Mutating an antibody Fv against a Streptomyces thioredoxin family protein

The target is a thioredoxin family protein from Streptomyces, possibly a single domain of it: MELTVLVVPECPHTAPLRERLTRVLQGCTDVTVTWREVTDPEEAERLGMHGSPTLLVDGADPFARPDEEPSLSCRVLGLPSPDRLRRALARPDRP

The starting antibody Fv, numbered sequentially along each chain, is: VH: QVQLVQSGAEVKKPGASVKVSCRASGYTFTDYFISWVRQAPGQGLEWMGWIYPRFDDPDYSQKLQGRVTMTTDTSTNTVYMELRTLQSDDTAVYYCARQEVSSGLISKDDRKEVWGQGTTVTVSS VL: DVVMTQSPLSLPVTLGQPASISCRSSQSLVDNNGNNKLNWFQQGPGQSPRRLIYKASVRESGVPDRFSGSGSGTDFTLKISRVEAEDVGVYYCMQSLQNPETFGGGTKVEIK

Computed backbone of the complex, before any changes:
């Protein structure tokens, strides 16, 4: 399972999310986490970034809403709860 | 071509449940949300909720919380909407609709919101 | 709940003339990203609804450019620059900012 976390520079949510992910992922050995700093609006669009931070689980945002537009805004959401994170990570989509 | 095909009309008694299916074709089922909207006779539109099939994760209208369940079957590309404890004011046409997830990789034509044909549910004693 | 108020409720229009429909929300529809979460739908007689406009002003794919949306915050407008016979039906605005998502009461457009 690949996790990608998209953030903008100096977003105040980056450090708290990193800490929460570390706790939730304790004991997980089959998870790769990549943190990616995004400053380019075209890159945000290509990646499906919905503000900062955006968590992608195998390239999809489990916390997205319908018709949500790409965004570099750092004031969109607070952090997902540990329980929401565990649910999103426990049930990856199967093609 | 993108299609949503819904199950046929249903007649129910008060207190029963109904399960409406919405079968998707012509696109990657897990890449889009499915929303449900109903329309009582002679009335406007009412949002019921949506589900993200990739994560089997629904969001229900607070008015219907506890009475509605949305599920997916990725083997048949089908979303089900179940409404329980039916009353006469649940009589309506029920629509499913496809909504995009912003990924930046989906073409403009693939972003189009597409609707099912509607399913009439009649609740009468 | 966010209350959506449309005006007029009925709009008889001469073929080829412009039409304008107003929608007002009980609270701002601007999300944390600065987008107006306001949509416009059209429902022809006996047909399923279809989305015309999202984010207040962005046309859905395949929607003719005679349809345009404008406004921000709480006040929004749908315009049809030249009404055609196929434009007959009921038009709904809808906010997608908050659960429950809510529709306006509808505006019936008909050719007089």
């Amino acid at each position: 399972m690949e996790l990608t976390v998209l953030v903008v520079p100096e977003c105040p949510h980056t450090a708290p999310l990193r800490e929460r992910l570390t706790r939730v992922l304790q004991g997980c050995t089959d998870v790769t986490v990549t943190w990616r700093e995004v400053t380019d609006p075209e890159e945000a669009e290509r990646l499906g970034m919905h503000g900062s931070p955006t968590l992608l689980v195998d390239g999809a945002d489990p916390f997205a809403r319908p018709d949500e537009e790409p965004s570099l805004s750092c004031r969109v959401l607070g952090l997902p709860s540990p329980d929401r994170l565990r649910r999103a990570l426990a049930r990856p989509d199967r093609p | 071509q993108v299609q949503l095909v819904q199950s046929g009309a249903e007649v129910k008694k008060p207190g029963a449940s109904v399960k409406v299916s919405c079968r998707a074709s012509g696109y990657t089922f897990t890449d889009y949300f499915i929303s449900w909207v109903r329309q009582a006779p002679g009335q406007g539109l009412e949002w019921m909720g949506w589900i993200y099939p990739r994560f089997d994760d629904p969001d229900y209208s607070q008015k219907l919380q506890g009475r509605v369940t949305m599920t997916t079957d990725t083997s048949t590309n089908t979303v089900y909407m179940e409404l329980r404890t039916l009353q006469s004011d649940d009589t309506a046409v029920y629509y499913c609709a496809r909504q995009e997830v912003s990924s930046g990789l989906i073409s403009k034509d693939d972003r189009k919101e597409v609707w099912g044909q509607g399913t009439t549910v009649t609740v009468s004693s | 709940d966010v209350v959506m108020t449309q005006s007029p409720l009925s709009l008889p229009v001469t073929l080829g003339q412009p039409a304008s429909i107003s929608c007002r929300s009980s609270q701002s529809l601007v999300d944390n990203n600065g987008n107006n979460k306001l949509n416009w739908f059209q429902q022809g007689p006996g047909q399923s609804p279809r989305r015309l406009i999202y984010k207040a002003s962005v046309r859905e794919s395949g929607v003719p450019d005679r349809f345009s949306g404008s406004g921000s915050g709480t006040d929004f407008t749908l315009k049809i620059s030249r009404v055609e016979a196929e434009d007959v039906g009921v038009y709904y605005c809808m906010q997608s900012l908050q659960n429950p998502e809510t529709f306006g009461g509808g505006t019936k457009v008909e050719i007089k």

All structures and outcomes here are computed predictions, untested by experiment.

Heavy-chain L105R, in CDR-H3, is predicted to improve binding over the starting design. The leucine has no stable contact, whereas the arginine donates a hydrogen bond to the backbone of target D58, and light-chain K37 gains one to the backbone of target D67. A long, positive side chain plausibly suits this acidic loop. The mutant becomes the reference, the best design so far, on which mutants are built and judged until another replaces it.

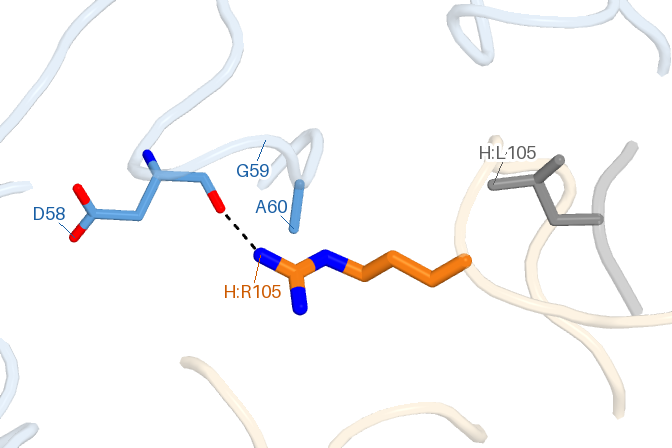
Heavy-chain L105R is shown near target D58, G59 and A60, with the old side chain gray, the new one orange and target residues blue. Each close-up shows one of several predicted models, with close polar atoms joined by dashes; the discussion ignores those that don't recur across predictions.

Heavy-chain F33Y+S103P is predicted to impair binding severely. In the reference, F33 of CDR-H1 rests against target A64, R65 and P66, while S103 of CDR-H3 only grazes target R46 and G48. The mutant cannot be placed reliably on the target, so neither the added hydroxyl nor the rigid proline can be singled out.

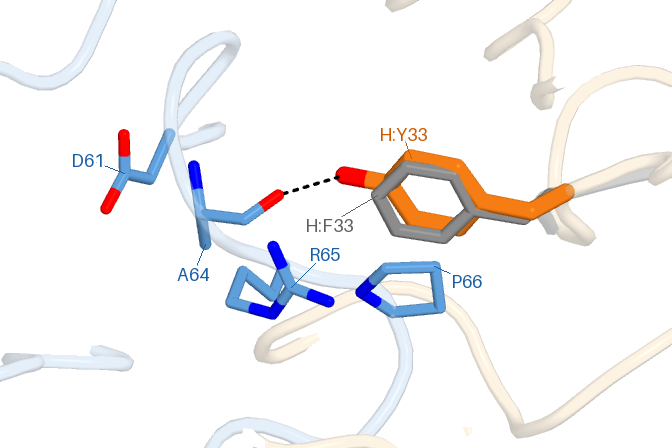
Heavy-chain F33Y is shown with target D61, A64, R65 and P66.

Heavy-chain Y52A, in CDR-H2, is also predicted to impair binding greatly. The tyrosine merely brushes target A60, D61 and P62, yet without it no dependable complex emerges. Such light contact does not explain the loss; the ring may support the shape of its own loop.

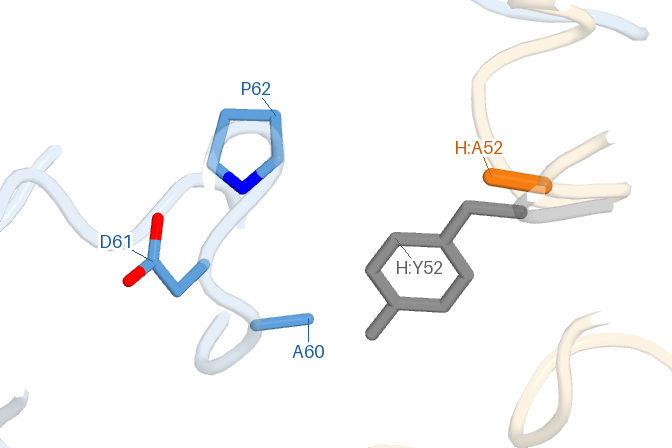
Heavy-chain Y52A is shown with target A60, D61 and P62.

With heavy-chain S102N, in CDR-H3, predicted binding is essentially unchanged, and the reference stays. Asparagine keeps the serine's hydrogen bonds with target H50 and E68 and its contact with P70, adding packing against E68 and E69 and a hydrogen bond to E69. Light-chain N33 loses its hydrogen bond to target S73, which may offset these gains.

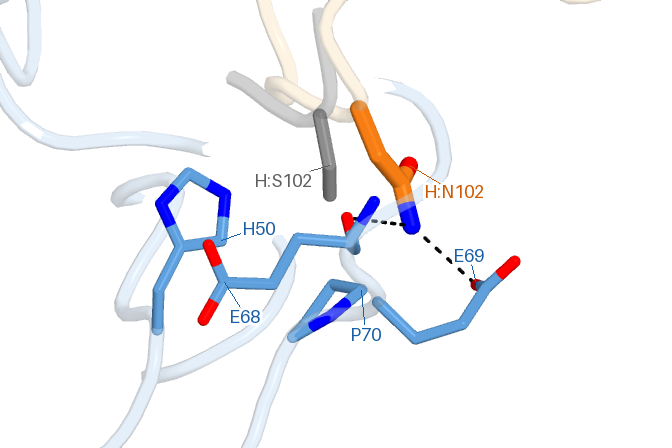
Heavy-chain S102N is shown with target H50, E68, E69 and P70.

Heavy-chain E100W+S102Y, in CDR-H3, is predicted to improve binding greatly and becomes the reference. Tryptophan keeps the main-chain hydrogen bond with target D67 while removing a negative charge beside it. Tyrosine gives up the serine's hydrogen bond to target E68, keeps the one to H50, and spreads across E45, E68, E69 and P70.

Elsewhere, heavy-chain G104 gains a main-chain hydrogen bond with target R46, heavy-chain R111 forms a salt bridge with target E45, and light-chain N35 meets target E69, although light-chain N33 releases target S73. Reduced repulsion and broader packing are both plausible causes, and their shares cannot be separated.

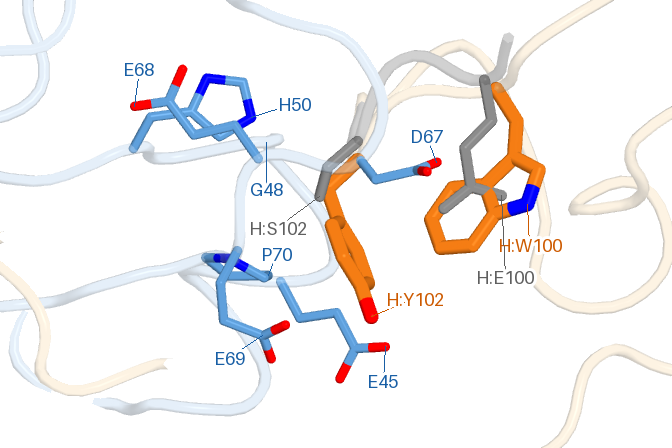
Heavy-chain E100W+S102Y is shown with target E45, H50 and D67 through P70.

Heavy-chain Y102W is predicted to impair binding. Tryptophan covers the same target residues as tyrosine and adds a hydrogen bond to target E69, but the link between heavy-chain G104 and target R46 disappears. The larger ring may displace the neighboring CDR-H3 backbone.

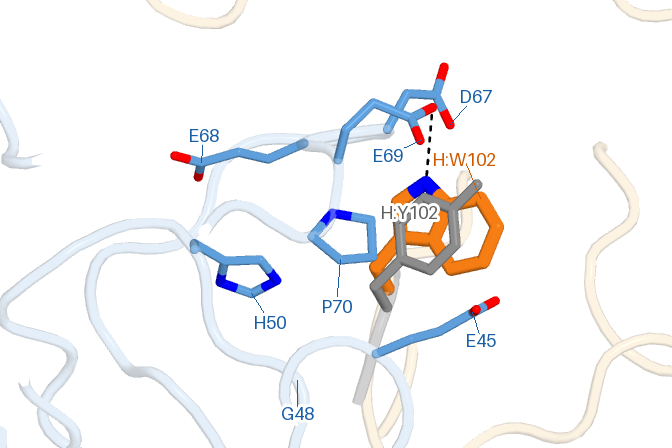
Heavy-chain Y102W is shown with target E45, H50 and D67 through P70.

In CDR-H3, heavy-chain R111Y is likewise predicted to impair binding. The arginine's salt bridge with target E45 is lost, and tyrosine finds no lasting partner. Heavy-chain K108 takes over the pairing with E45 and light-chain N33 regains its bond to target S73, apparently without making up the difference.

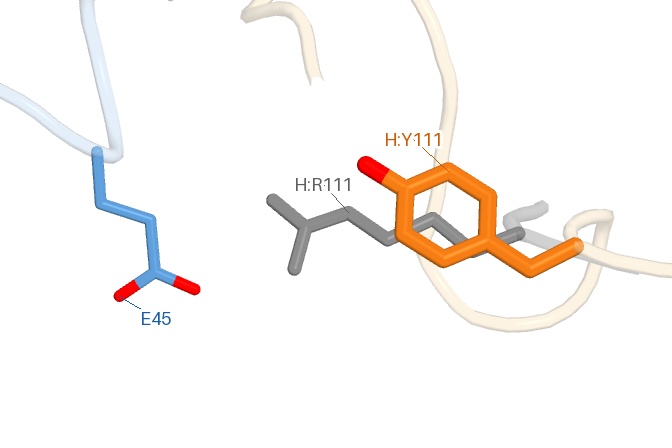
Heavy-chain R111Y is shown with target E45.

Light-chain N33Y, in CDR-L1, is predicted to impair binding. The asparagine lies at the fringe of target S71, S73 and R75, whereas tyrosine presses against target G51, S71 and S73 and hydrogen bonds to the H50 backbone. Heavy-chain Y102 meanwhile loses its packing with target E68, so the new contacts may come at the expense of a more useful one.

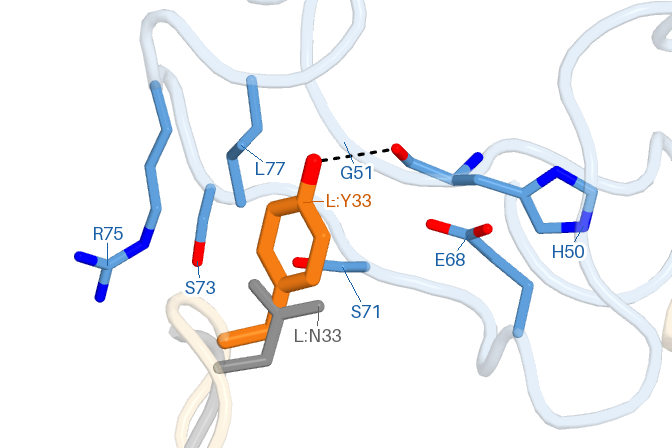
Light-chain N33Y is shown with target H50, G51, E68, S71, S73 and R75.

Heavy-chain F55H, in CDR-H2, is predicted to impair binding sharply. Phenylalanine lies against target V57, A60, D61 and P62, and its backbone hydrogen bonds to target R91. With histidine, the placement of the antibody becomes uncertain. The smaller, more polar ring is probably a poor match for this largely nonpolar patch.

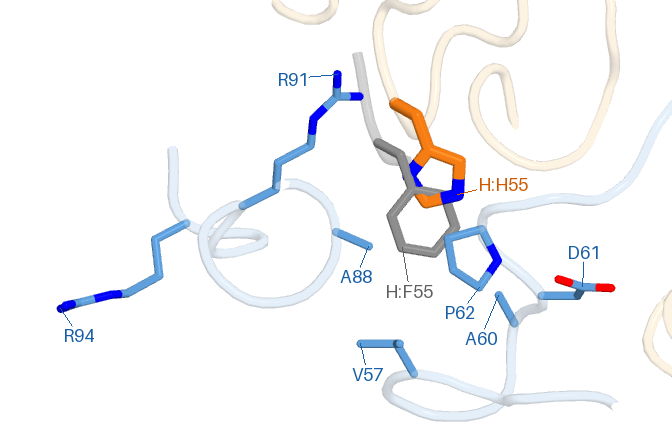
Heavy-chain F55H is shown with target V57, A60, D61, P62 and R91.

The heavy-chain pair F33Y+R54G is predicted to impair binding severely. F33 normally covers target A64 through P66, while R54 of CDR-H2 only skims target A60 in this reference. The mutant yields no trustworthy complex. Both mutants containing F33Y fare badly, which casts suspicion on the hydroxyl, but each carries another mutation that could alter a loop's conformation.

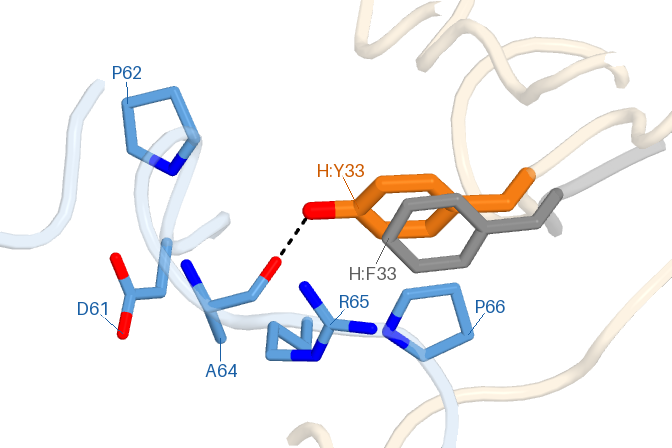
Heavy-chain F33Y is shown with target D61, P62, A64, R65 and P66.

Light-chain D31N, in CDR-L1, is predicted to improve binding and is carried forward in the new reference. The aspartate makes no persistent contact, but asparagine hydrogen bonds to target E69. Light-chain N33 now leans against E69 and light-chain N35 hydrogen bonds to it, while light-chain K55 loses its packing and salt bridge there. Heavy-chain D56 also gains a salt bridge with target R91. Exchanging a negative charge for a hydrogen bond donor of similar size likely helps CDR-L1 settle around the glutamate.

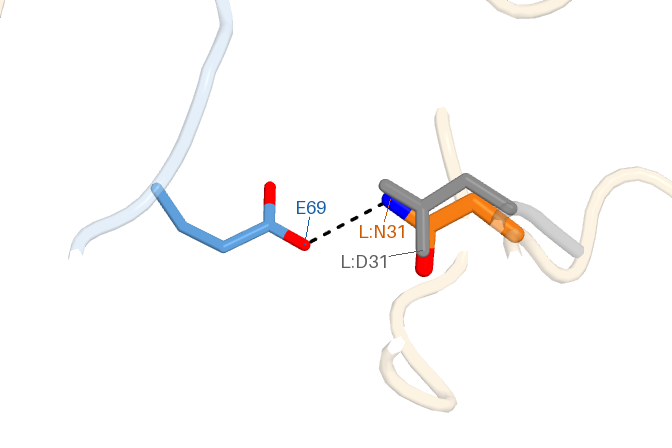
Light-chain D31N is shown with target E69.

Heavy-chain W50L+Q99Y, spanning CDR-H2 and CDR-H3, is predicted to impair binding greatly. Both positions still touch target P66, but leucine lacks the tryptophan's contact with target R65. Heavy-chain Y102 and R105 also lose their packing with target E45 and G59, respectively. Either the missing aromatic surface at 50 or the added bulk at 99 could be responsible.

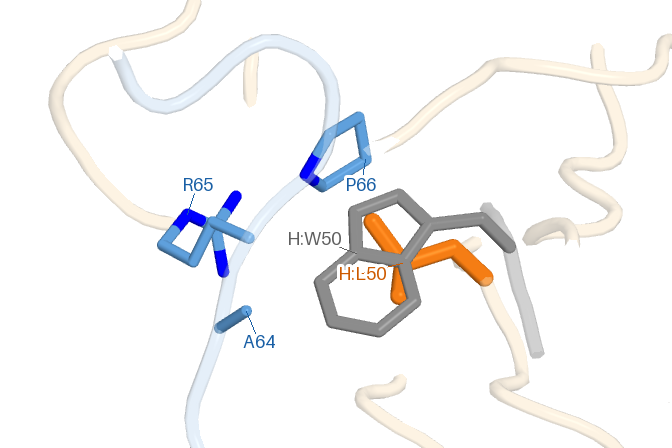
Heavy-chain W50L is shown with target A64, R65 and P66.

Heavy-chain R111K is predicted to impair binding strongly. Lysine keeps the charge but not the salt bridge with target E45. Heavy-chain Y102 shifts from target E69 toward G48 and the E45 backbone, heavy-chain G104 releases target R46, and light-chain K37 loses a salt bridge with target D67. Since tyrosine also falls short here, arginine's reach and branched end seem to matter beyond charge alone.

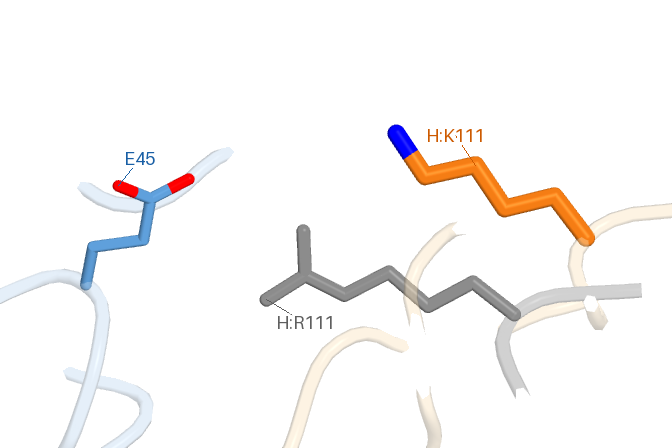
Heavy-chain R111K is shown with target E45.

Together, the heavy-chain mutations S103Y+R105K are predicted to impair binding severely. Tyrosine trades the serine's glancing contacts for packing against target A60, while lysine loses the arginine's hold on target D58, G59 and A60. Heavy-chain D56, G104 and R111 also lose their bonds to the target. The tyrosine may intrude where the arginine lay, though neither mutation is isolated.

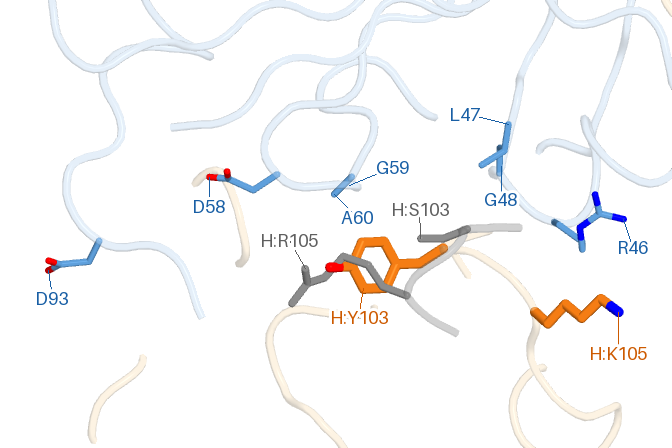
Heavy-chain S103Y+R105K is shown with target R46 through G48 and D58 through A60.

Heavy-chain S103R + light-chain N35Y is predicted to impair binding greatly. The arginine finds no steady partner where serine skirted target R46 through G48 and G59. In CDR-L1, tyrosine still touches target E69 but lacks the asparagine's hydrogen bond. Heavy-chain D56 and G104 lose their bonds to target R91 and R46, suggesting a wider disturbance that either mutation could cause.

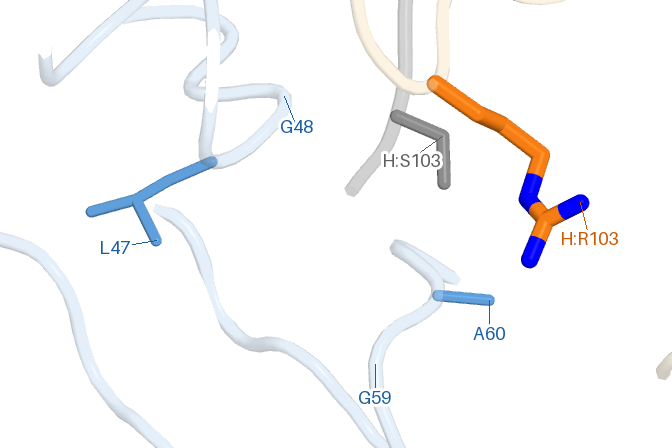
Heavy-chain S103R is shown with target L47, G48, G59 and A60.

Heavy-chain Y52I is predicted to impair binding sharply. The tyrosine's faint contacts with target A60 through P62 vanish, as does the salt bridge from light-chain K37 to target D67, although heavy-chain V101 now meets target E68. Neither alanine nor isoleucine can stand in for the tyrosine, which is consistent with a structural role for its ring.

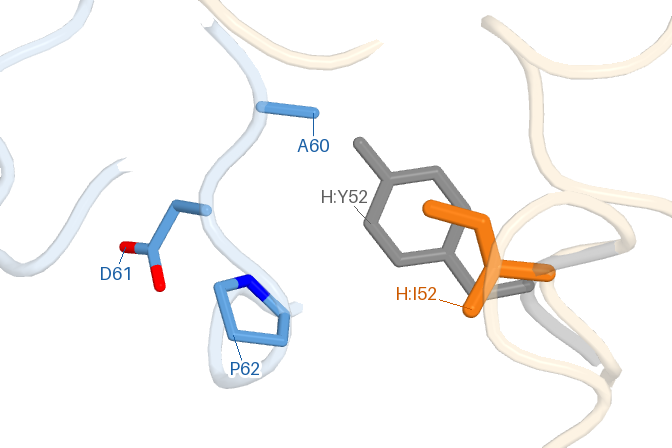
Heavy-chain Y52I is shown with target A60, D61 and P62.

Heavy-chain R105W is predicted to impair binding strongly. Tryptophan keeps neither the hydrogen bond to target D58 nor the packing with G59 and A60, and heavy-chain Y102 slips off target E45. Of the side chains tried at 105, only arginine holds this loop, presumably through its combination of length and hydrogen bonding geometry.

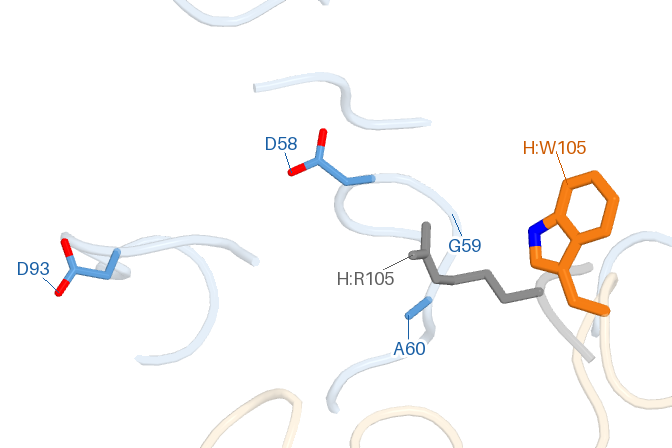
Heavy-chain R105W is shown with target D58, G59, A60 and D93.

Light-chain Y54W, in the framework, leaves predicted binding about the same and is not kept. Tryptophan turns a marginal contact with target D67 into packing, and heavy-chain V101 reaches target E68. Lost salt bridges, from heavy-chain D56 to target R91 and from light-chain K37 to target D67, may cancel the benefit.

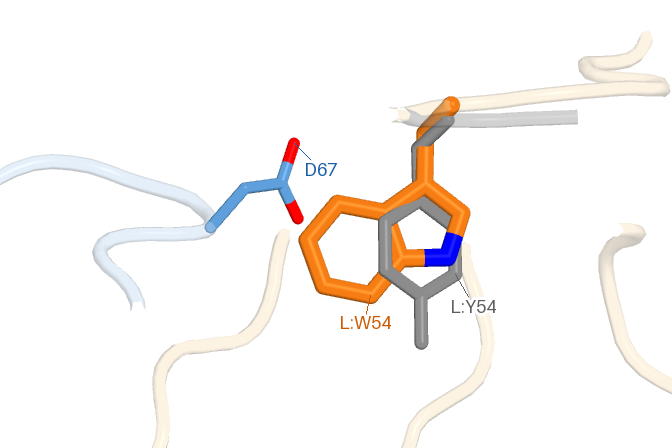
Light-chain Y54W is shown with target D67.

The best design overall carries heavy-chain E100W+S102Y+L105R and light-chain D31N, which together are predicted to improve binding greatly over the start, with a confidently modelled interface. Its sequence is: VH: QVQLVQSGAEVKKPGASVKVSCRASGYTFTDYFISWVRQAPGQGLEWMGWIYPRFDDPDYSQKLQGRVTMTTDTSTNTVYMELRTLQSDDTAVYYCARQWVYSGRISKDDRKEVWGQGTTVTVSS VL: DVVMTQSPLSLPVTLGQPASISCRSSQSLVNNNGNNKLNWFQQGPGQSPRRLIYKASVRESGVPDRFSGSGSGTDFTLKISRVEAEDVGVYYCMQSLQNPETFGGGTKVEIK

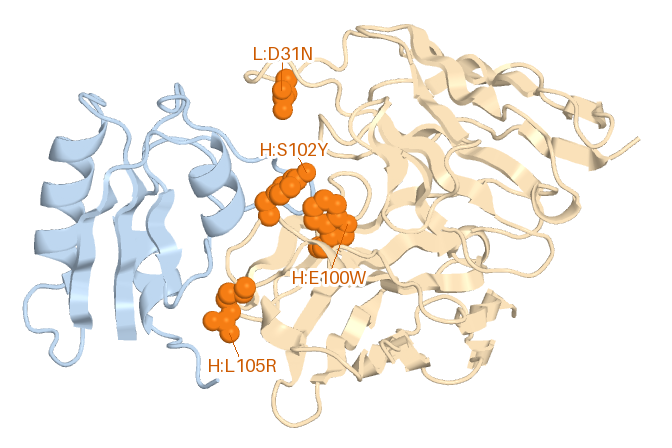
The final complex is shown with the target pale blue, the antibody pale orange and the side chains that differ from the start as orange spheres.

Against this target, the predictions favor aromatic cover for the stretch from V57 to P66, supplied by heavy-chain F33, W50 and F55, with Y52 retained alongside. For the target's acidic regions they favor positive charges and neutral donors: heavy-chain R105 at the target D58 backbone, heavy-chain R111 at target E45, light-chain K37 and R51 at target D67, and light-chain N31, N33 and N35 around target E69. Heavy-chain W100 and Y102 are favored as a pair, with the tyrosine spanning target E45 and E68 through P70.

The predictions disfavor acidic side chains near target D67 and E69, substitutes for heavy-chain Y52, F55, R105 or R111, and extra bulk at light-chain 33 or beyond tyrosine at heavy-chain 102. Mutations at heavy-chain 33, 50, 99 and 103 and light-chain 35 also warrant caution, although they are tested only in pairs. An added contact tends to bring no predicted benefit when it unsettles the existing grip of CDR-H3.